The binder covered a largely helical surface of a GTA-gp10 family protein from Dethiosulfovibrionaceae, where two stretches of the target chain presented nonpolar side chains bordered by polar loops and charged residues. Every binding label here came from a predicted assessment of the interface, and the structures too were computed, not measured.

Target sequence, possibly one domain of the protein: MEIKLNGKEYAVRYPINSIRLLERQLGRSVFGIFKDIETGNVSFDLMVSVIWAGIIHSNHALTVEAVSQWLEAVHNIAEVFAGCAREFSEACTSRLGVSDKESEPEKN

Starting binder, an 80-residue minibinder: DEDEEVEPDLKFLHRALKDIAEKYGASDEAKEMLREFERLYRRYKENGGKFSEEDLKDIKELRKRVWRHIFEVLRKAKEQ

A model of the two together, with the target as the first chain:
């Protein structure tokens, strides 16, 4: 999948390093991020960070701030995000063994 | 956007849902959610530019419904 930001096309991928960077950016575990996406508990910060993490693999100099500014010119940011969120969720389920088939939140 | 206004998230999601419905067709669920946005805006104005505690709960649930709907619409579009 590719997205176009600031006149450039970016392949959207979530290798493990990009997931790690996303965790650092949000200060949250990937499992919590995945759960929020799956339940629709999406903030602007989560939305922009997920998009940023999806393209950071191609250019380590990209910042969340730059991505935020570029998204101002996008007609439907939610569609861009939903595409990225789909790629992220697929990466989580196939790479990390995270499943949306988890039963009720378990007590530890 | 407006500083002390209704949540920027709410206006953003309202627009996003309209755009998705315009591009992929408005389901009955999408139409119901669009009516819920209008009801929330009306109550906001009637309440002097504030949301009640109950409205804030409704907004939280609406946000989740809208994102889940958007994800599902795009999932189905990719399967075609």
């Amino acid at each position: 999948m590719e997205i176009k930001l600031n006149g450039k096309e970016y392949a959207v991928r979530y290798p493990i390093n990009s997931i790690r960077l996303l965790e650092r950016q949000l200060g949250r575990s990937v499992f919590g991020i995945f759960k929020d996406i799956e339940t629709g508990n999406v903030s602007f910060d989560l939305m922009v960070s997920v998009i940023w993490a999806g393209i950071i693999h191609s250019n380590h100099a990209l910042t969340v701030e730059a991505v935020s500014q570029w998204l101002e010119a996008v007609h439907n940011i939610a569609e861009v995000f939903a595409g990225c969120a789909r790629e992220f969720s697929e990466a989580c389920t196939s790479r990390l063994g995270v499943s949306d088939k988890e039963s009720e939140p378990e007590k530890n | 956007d407006e500083d002390e206004e209704v949540e920027p998230d709410l206006k953003f999601l309202h627009r996003a849902l309209k755009d998705i419905a315009e591009k992929y067709g408005a389901s009955d669920e999408a139409k119901e959610m669009l009516r819920e946005f209008e009801r929330l805006y009306r109550r906001y104005k009637e309440n002097g530019g504030k949301f009640s505690e109950e409205d804030l709960k409704d907004i939280k649930e609406l946000r989740k419904r809208v994102w889940r709907h958007i994800f599902e619409v795009l999932r189905k579009a990719k399967e075609q």

The binder's first helix lay against the target's Phe44 and the stretch from Asn76 to Glu79. Its third helix placed Trp67 and Phe71 on a patch that included the target's Ile37, Val42, Met47 and Phe81. All mutations were in the binder, and the starting design served as the first lead.

## Variant 1: position 15

With arginine 15 to glutamate, the binder was predicted to perform like the current lead, which stayed in place. The arginine had only grazed the target's His75, and the glutamate made no lasting contact, so reversing the charge probably disturbed little.

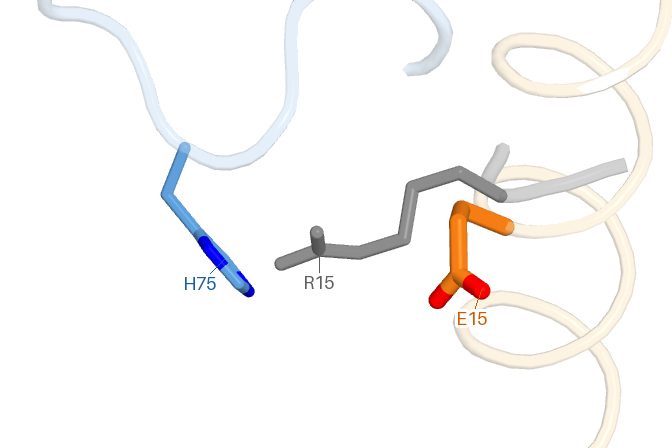
Arginine 15 to glutamate near His75, with the old side chain gray, the new one orange and target residues blue. Throughout, dashed lines are the polar contacts of just the one model drawn; only those that persist from model to model count as bonds in the text.

## Variant 2: positions 20 and 67

Predicted affinity following isoleucine 20 to valine and tryptophan 67 to phenylalanine turned out far lower, and the variant could not be placed reliably. Ile20 had brushed the target's Asn76 and Glu79, while Trp67 had packed against its Gly40, Val42, Met47, Ala78 and Phe81. A smaller ring may have left that patch underfilled, though neither mutation was tested alone.

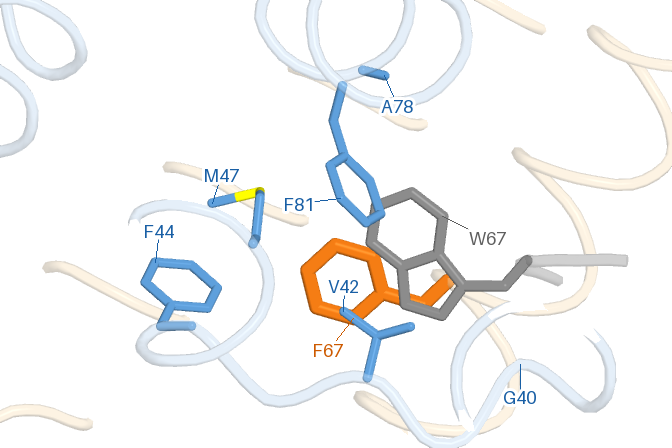
Tryptophan 67 to phenylalanine beside the target's Val42, Met47, Ala78 and Phe81.

## Variant 3: position 63

For arginine 63 to serine, the computed call was worse. The arginine had hydrogen-bonded to the target's Asn41, and serine may have been too short to reach that loop. The modelled binding arrangement became uncertain.

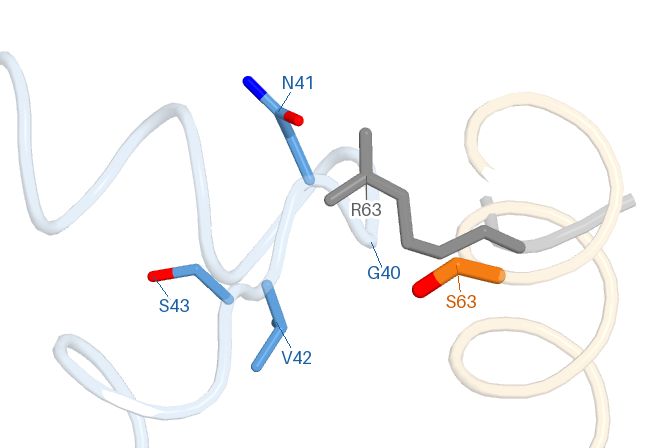
Arginine 63 to serine by the target's Gly40 to Ser43.

## Variant 4: positions 9, 20, 23 and 75

Carrying aspartate 9 to lysine, isoleucine 20 to leucine, lysine 23 to histidine and arginine 75 to alanine, the binder was predicted to fall far below the current lead. Asp9 had rested on the target's Phe44, Lys23 had formed a salt bridge with its Glu79, and Arg75 had lain against its like-charged Arg86. Alanine should have removed that repulsion, but with no dependable model of the complex, the loss could not be traced to one mutation.

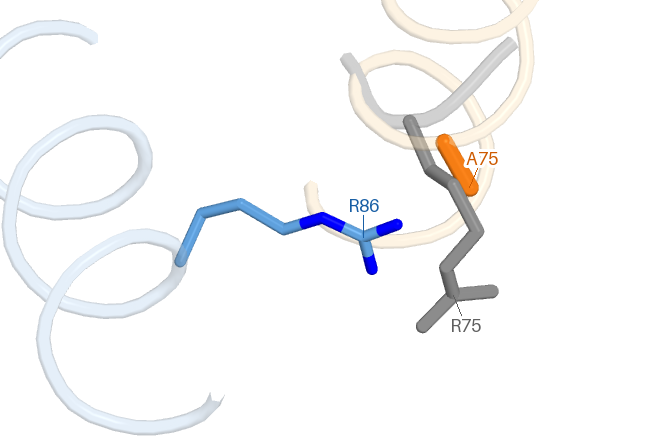
Arginine 75 to alanine near the target's Arg86, with the variant laid onto the earlier design's pose.

## Variant 5: position 63

Modelled affinity following arginine 63 to asparagine turned out higher, and this became the current lead. The hydrogen bond to the target's Asn41 gave way to one with its Val42 backbone, suggesting that a compact amide suited the loop. The backbone of the binder's Glu4 and Val6 also bonded to Asn41, although Lys23 lost its salt bridge to the target's Glu79.

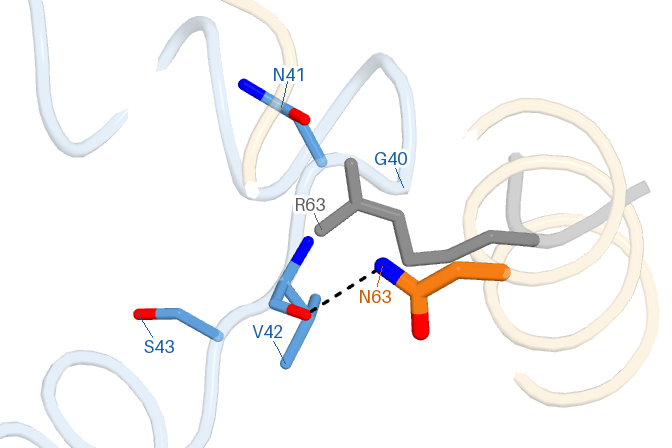
Arginine 63 to asparagine beside the target's Asn41 and Val42.

## Variant 6: position 63

Asparagine 63 to histidine drew a computed call of far worse, with no trustworthy placement. Histidine can also hydrogen-bond, but its bulkier ring may not have met the target's Val42 backbone as the amide had. Together with the serine result, this suggested that polarity alone was insufficient.

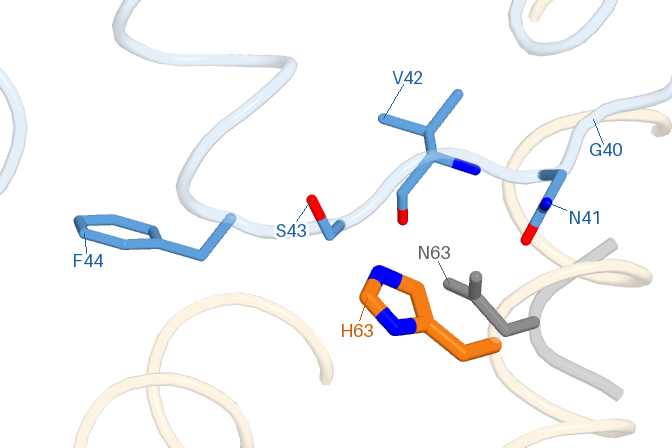
Asparagine 63 to histidine by the target's Gly40 to Phe44.

## Variant 7: positions 19 and 78

With aspartate 19 to glutamine and lysine 78 to arginine, the binder was predicted to outperform the current lead, and both mutations were kept. Gln19 still packed on the target's Asn76 but bonded to the backbone of Ile77 instead of Ala78 and Glu79. Arg78, like the lysine, lay against the target's Arg86, and the binder's Lys23 regained its salt bridge. Removing a negative charge near Glu79 may have helped, but the two mutations were not separated.

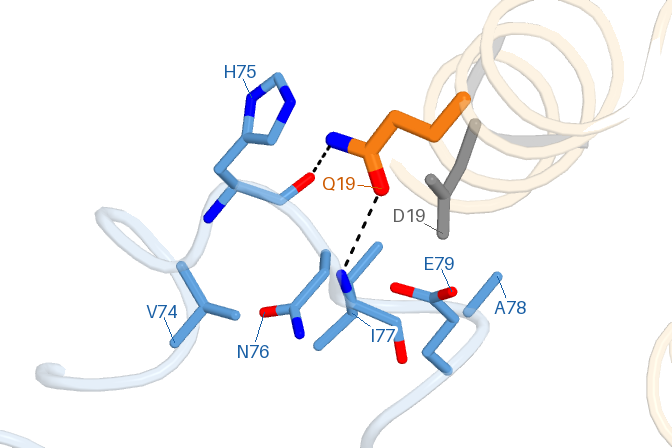
Aspartate 19 to glutamine along the target's Asn76 to Glu79.

## Variant 8: positions 16, 52, 68 and 71

Expected affinity following alanine 16 to leucine, serine 52 to threonine, arginine 68 to asparagine and phenylalanine 71 to methionine turned out far lower. No reliable arrangement emerged. Ala16 had scarcely met the target and Ser52 had no regular contact, whereas Arg68 had bonded to the target's Thr39 backbone and Phe71 had covered its Ile37, Phe81, Ala82 and Ala85. Losing that aromatic ring was one plausible cause.

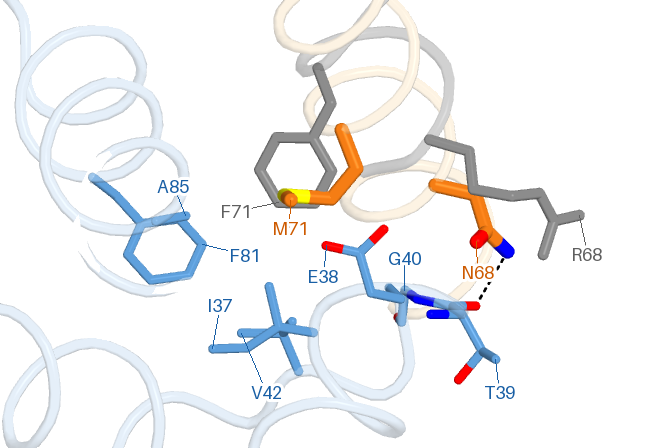
Phenylalanine 71 to methionine and arginine 68 to asparagine near the target's Ile37, Thr39, Phe81 and Ala85.

## Variant 9: position 8

For proline 8 to lysine, the predicted call was worse. Neither residue held a contact with the target, but the binder's Glu4 and Val6 let go of the target's Asn41, while its Phe12 gained packing on Ile77. Proline restricts the backbone and may have helped position the N-terminal tail in this design.

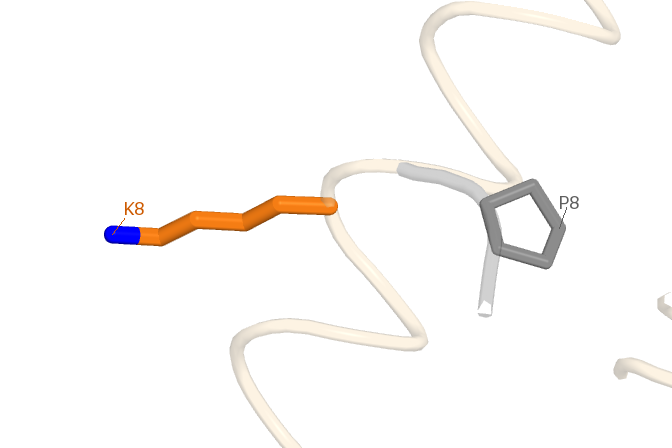
Proline 8 to lysine, with the old binder laid onto the new pose and no target residue close enough to draw.

## Variant 10: positions 8 and 74

Combining proline 8 to lysine with leucine 74 to isoleucine gave a binder predicted to underperform the current lead by a wide margin. The tail again left the target's Asn41. Ile74 kept the leucine's packing on the target's Glu79 and added Ala82, so the contacts did not explain the larger drop.

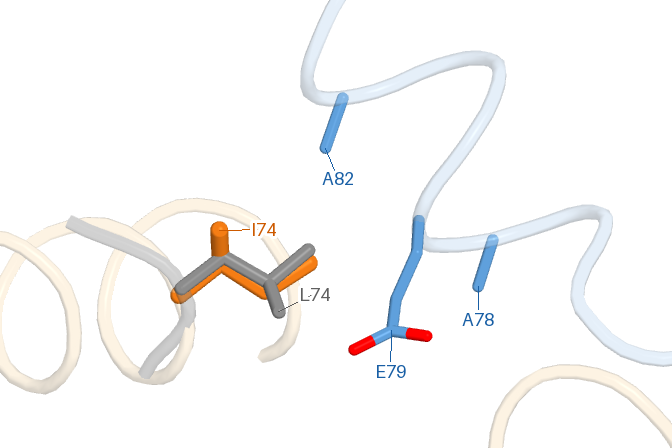
Leucine 74 to isoleucine beside the target's Ala78, Glu79 and Ala82.

## Variant 11: position 68

Computed affinity following arginine 68 to leucine turned out higher, making this the current lead. The arginine had packed on the target's Thr39 and bonded to its backbone. Leucine gave up the bond but covered both Thr39 and Gly40. Glycine leaves its backbone exposed, and a compact nonpolar side chain probably fitted that surface well.

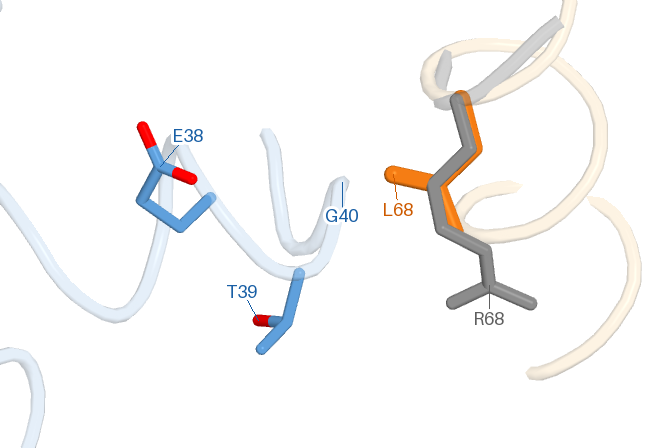
Arginine 68 to leucine by the target's Glu38, Thr39 and Gly40.

## Variant 12: position 16

Alanine 16 to leucine received a predicted call of worse. Both residues packed on the target's Ala78, but the binder's Gln19 lost its hold on Asn76 and the backbone of Ile77 and Ala78, bonding to the His75 backbone instead. The added bulk may have displaced this glutamine.

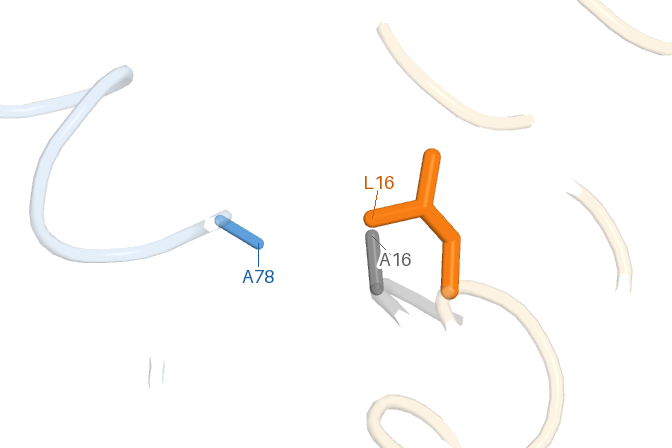
Alanine 16 to leucine against the target's Ala78.

## Variant 13: positions 8, 12, 19 and 74

With proline 8 to lysine, phenylalanine 12 to leucine, glutamine 19 to valine and leucine 74 to isoleucine, the binder was predicted to outperform the current lead, and all four were carried forward. Leu12 kept the target's Phe44 but lost Ile77. Val19 traded hydrogen bonds for packing on the target's His75 and Asn76, Ile74 stayed on its Glu79, and the binder's tail again released Asn41.

Lys8 and Ile74 had fared badly together before. Their new context, including Leu12, Val19 and the inherited Leu68, apparently mattered, though no single mutation could take the credit.

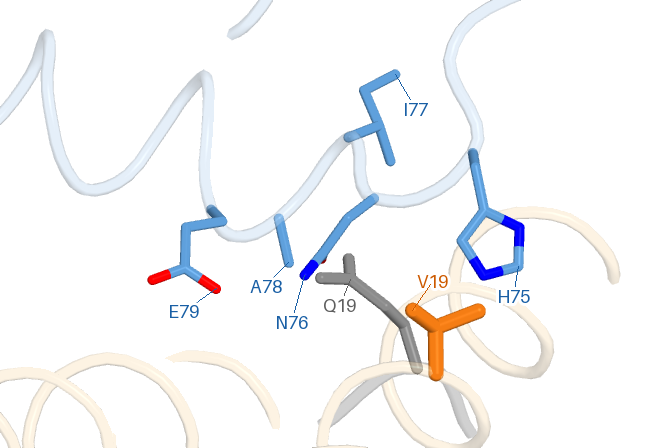
Glutamine 19 to valine along the target's His75 to Glu79.

## Variant 14: position 24

Predicted affinity following tyrosine 24 to tryptophan turned out lower. The tyrosine had packed on the target's Glu79 and hydrogen-bonded to it, while tryptophan, lacking the hydroxyl, hardly reached it. The binder's Val19 and Ile20 also lost their packing as Lys8 and Asp9 gained contacts, suggesting that the first helix had shifted.

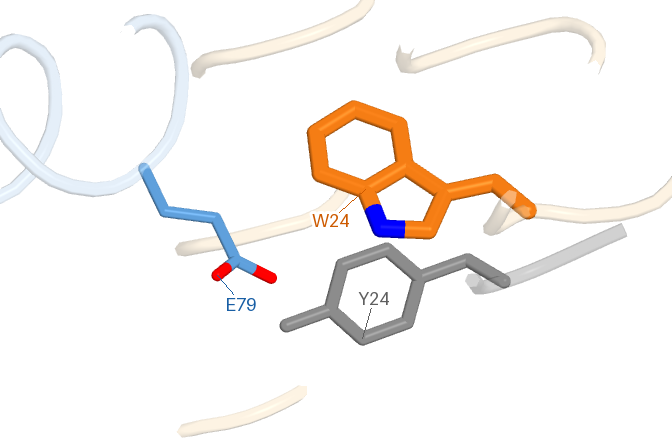
Tyrosine 24 to tryptophan near the target's Glu79.

## Variant 15: positions 16 and 47

For alanine 16 to leucine with asparagine 47 to glutamine, the computed call was no real difference, and neither was kept. Leu16 packed on the target's Ile77, which alanine had only skimmed, and binder position 47 stayed out of the interface. Leucine may have been better tolerated now that there was no Gln19 to displace.

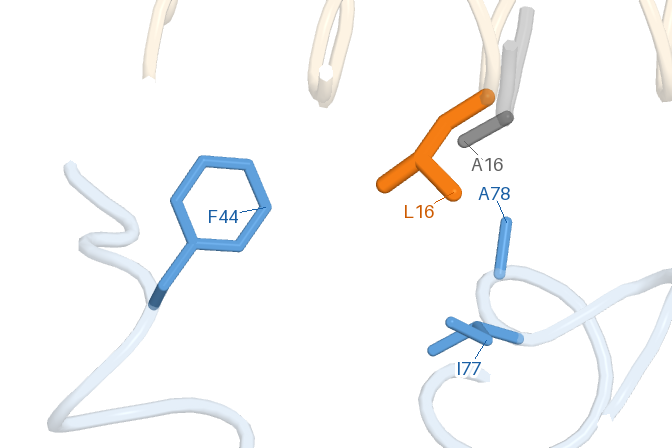
Alanine 16 to leucine near the target's Phe44, Ile77 and Ala78.

## Variant 16: positions 12, 20, 64 and 78

Carrying leucine 12 to isoleucine, isoleucine 20 to asparagine, lysine 64 to histidine and arginine 78 to aspartate, the binder was predicted to trail the current lead by far. Ile12 stayed on the target's Phe44, and Asp78 turned a like-charge pairing with its Arg86 into a salt bridge. However, Asn20 lost the target's Ala78, and His64 only brushed the Gly40 and Asn41 that lysine had packed against. The lost packing may have outweighed the new bridge.

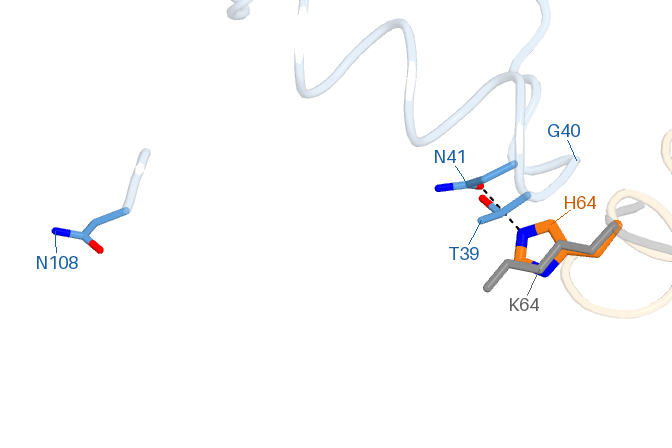
Lysine 64 to histidine near the target's Thr39, Gly40 and Asn41.

## Variant 17: positions 19 and 43

Modelled affinity following valine 19 to glutamine and arginine 43 to lysine turned out lower. Gln19 bonded to the target's Glu79 and Ala78 backbone but gave up packing on His75. Binder position 43 made no sustained contact with either residue, so the loss of valine was the likelier cause. Burying an amide costs hydration, which new bonds may not repay.

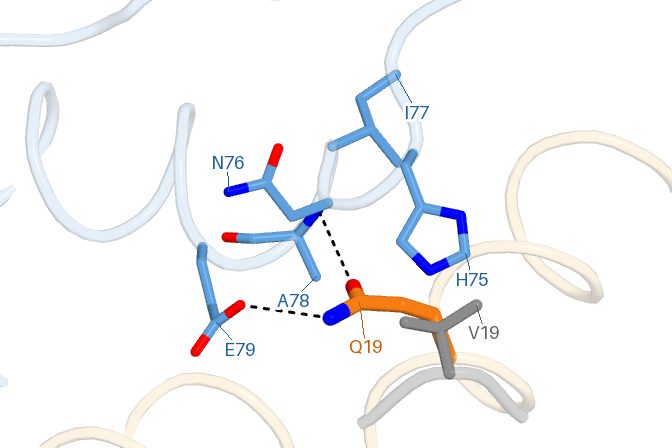
Valine 19 to glutamine along the target's His75 to Glu79.

## Variant 18: position 61

Glutamate 61 to glycine drew a predicted call of about the same, leaving the current lead in place. Neither residue engaged the target steadily. Glycine tends to loosen helices, but no clear cost appeared, and the binder's Arg15 gained packing on the target's His75.

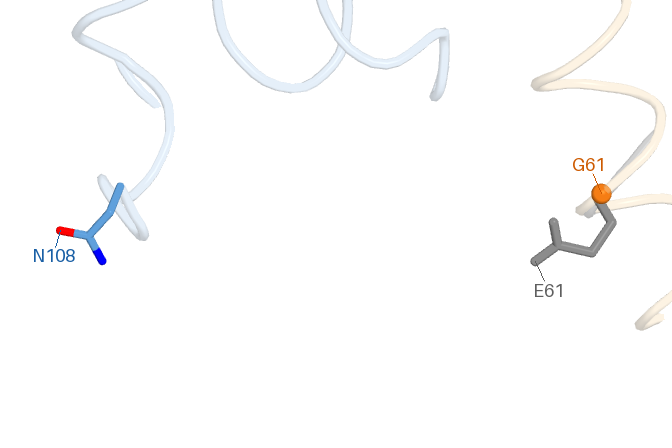
Glutamate 61 to glycine with the target's Asn108.

## Variant 19: positions 12, 15, 20 and 23

With leucine 12 to isoleucine, arginine 15 to glutamine, isoleucine 20 to threonine and lysine 23 to serine, the binder was predicted to underperform the current lead greatly. Ile12 extended from the target's Phe44 to its Met47 and Ile77, and Gln15 bonded to its His75 backbone. Thr20, however, lost the target's Ala78, and Ser23 lost the salt bridge to its Glu79. Those losses probably dominated, although their shares were unknown.

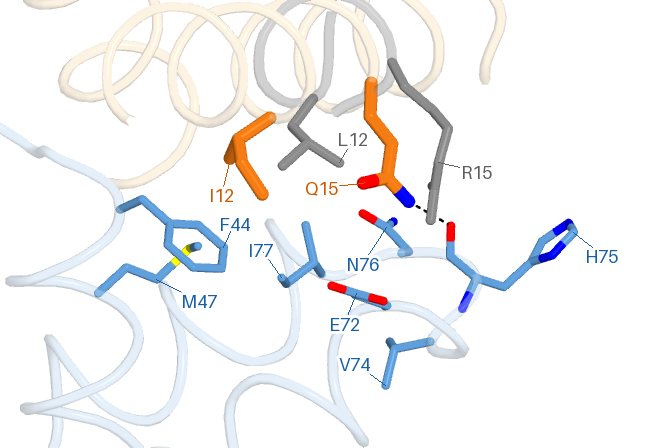
Arginine 15 to glutamine and leucine 12 to isoleucine near the target's Phe44, Met47, His75 and Ile77.

## The resulting design and the target's preferences

Variant 13 was the best overall, predicted to bind far better than the start and with a confidently modelled interface. Its new residues were Lys8, Leu12, Val19, Asn63, Leu68, Ile74 and Arg78.

Final sequence: DEDEEVEKDLKLLHRALKVIAEKYGASDEAKEMLREFERLYRRYKENGGKFSEEDLKDIKELNKRVWLHIFEVIRKAREQ

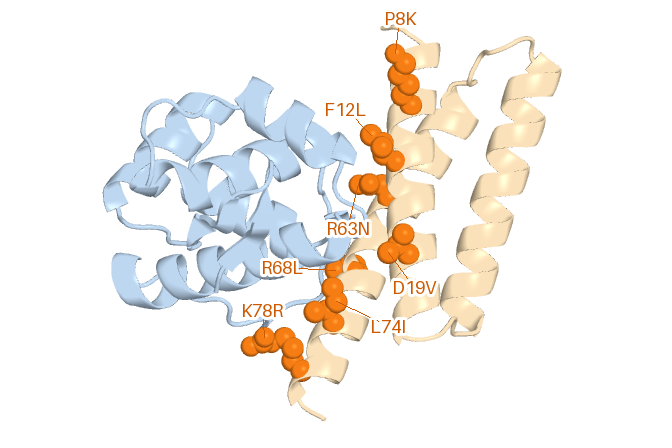
The final complex, with the target pale blue, the binder pale orange and side chains that differ from the start as orange spheres.

On the binder's third helix, the predictions favored a compact amide at 63 for the target's Val42 backbone and leucine at 68 over its Thr39 and Gly40, each supported by a single mutation. The binder's Trp67 and Phe71 covered the central nonpolar patch, flanked by Lys64, Ile70 and Ile74. Those aromatics looked worth keeping, although they were only replaced alongside other mutations.

On the first helix, the predictions favored nonpolar packing, with Leu12 on the target's Phe44, Val19 on its His75 and Asn76, and Ile20 on its Ala78. The binder's Lys23 and Tyr24 supplied a positive charge and a hydroxyl for the target's Glu79.

The predictions argued against serine or histidine at binder position 63 and tryptophan at 24, and extra bulk at 16 brought no benefit. Every variant that replaced Ile20 or Lys23 fared far worse, always with other mutations present. Added hydrogen bonds or a salt bridge to the target's Arg86 did not rescue variants that had given up packing elsewhere.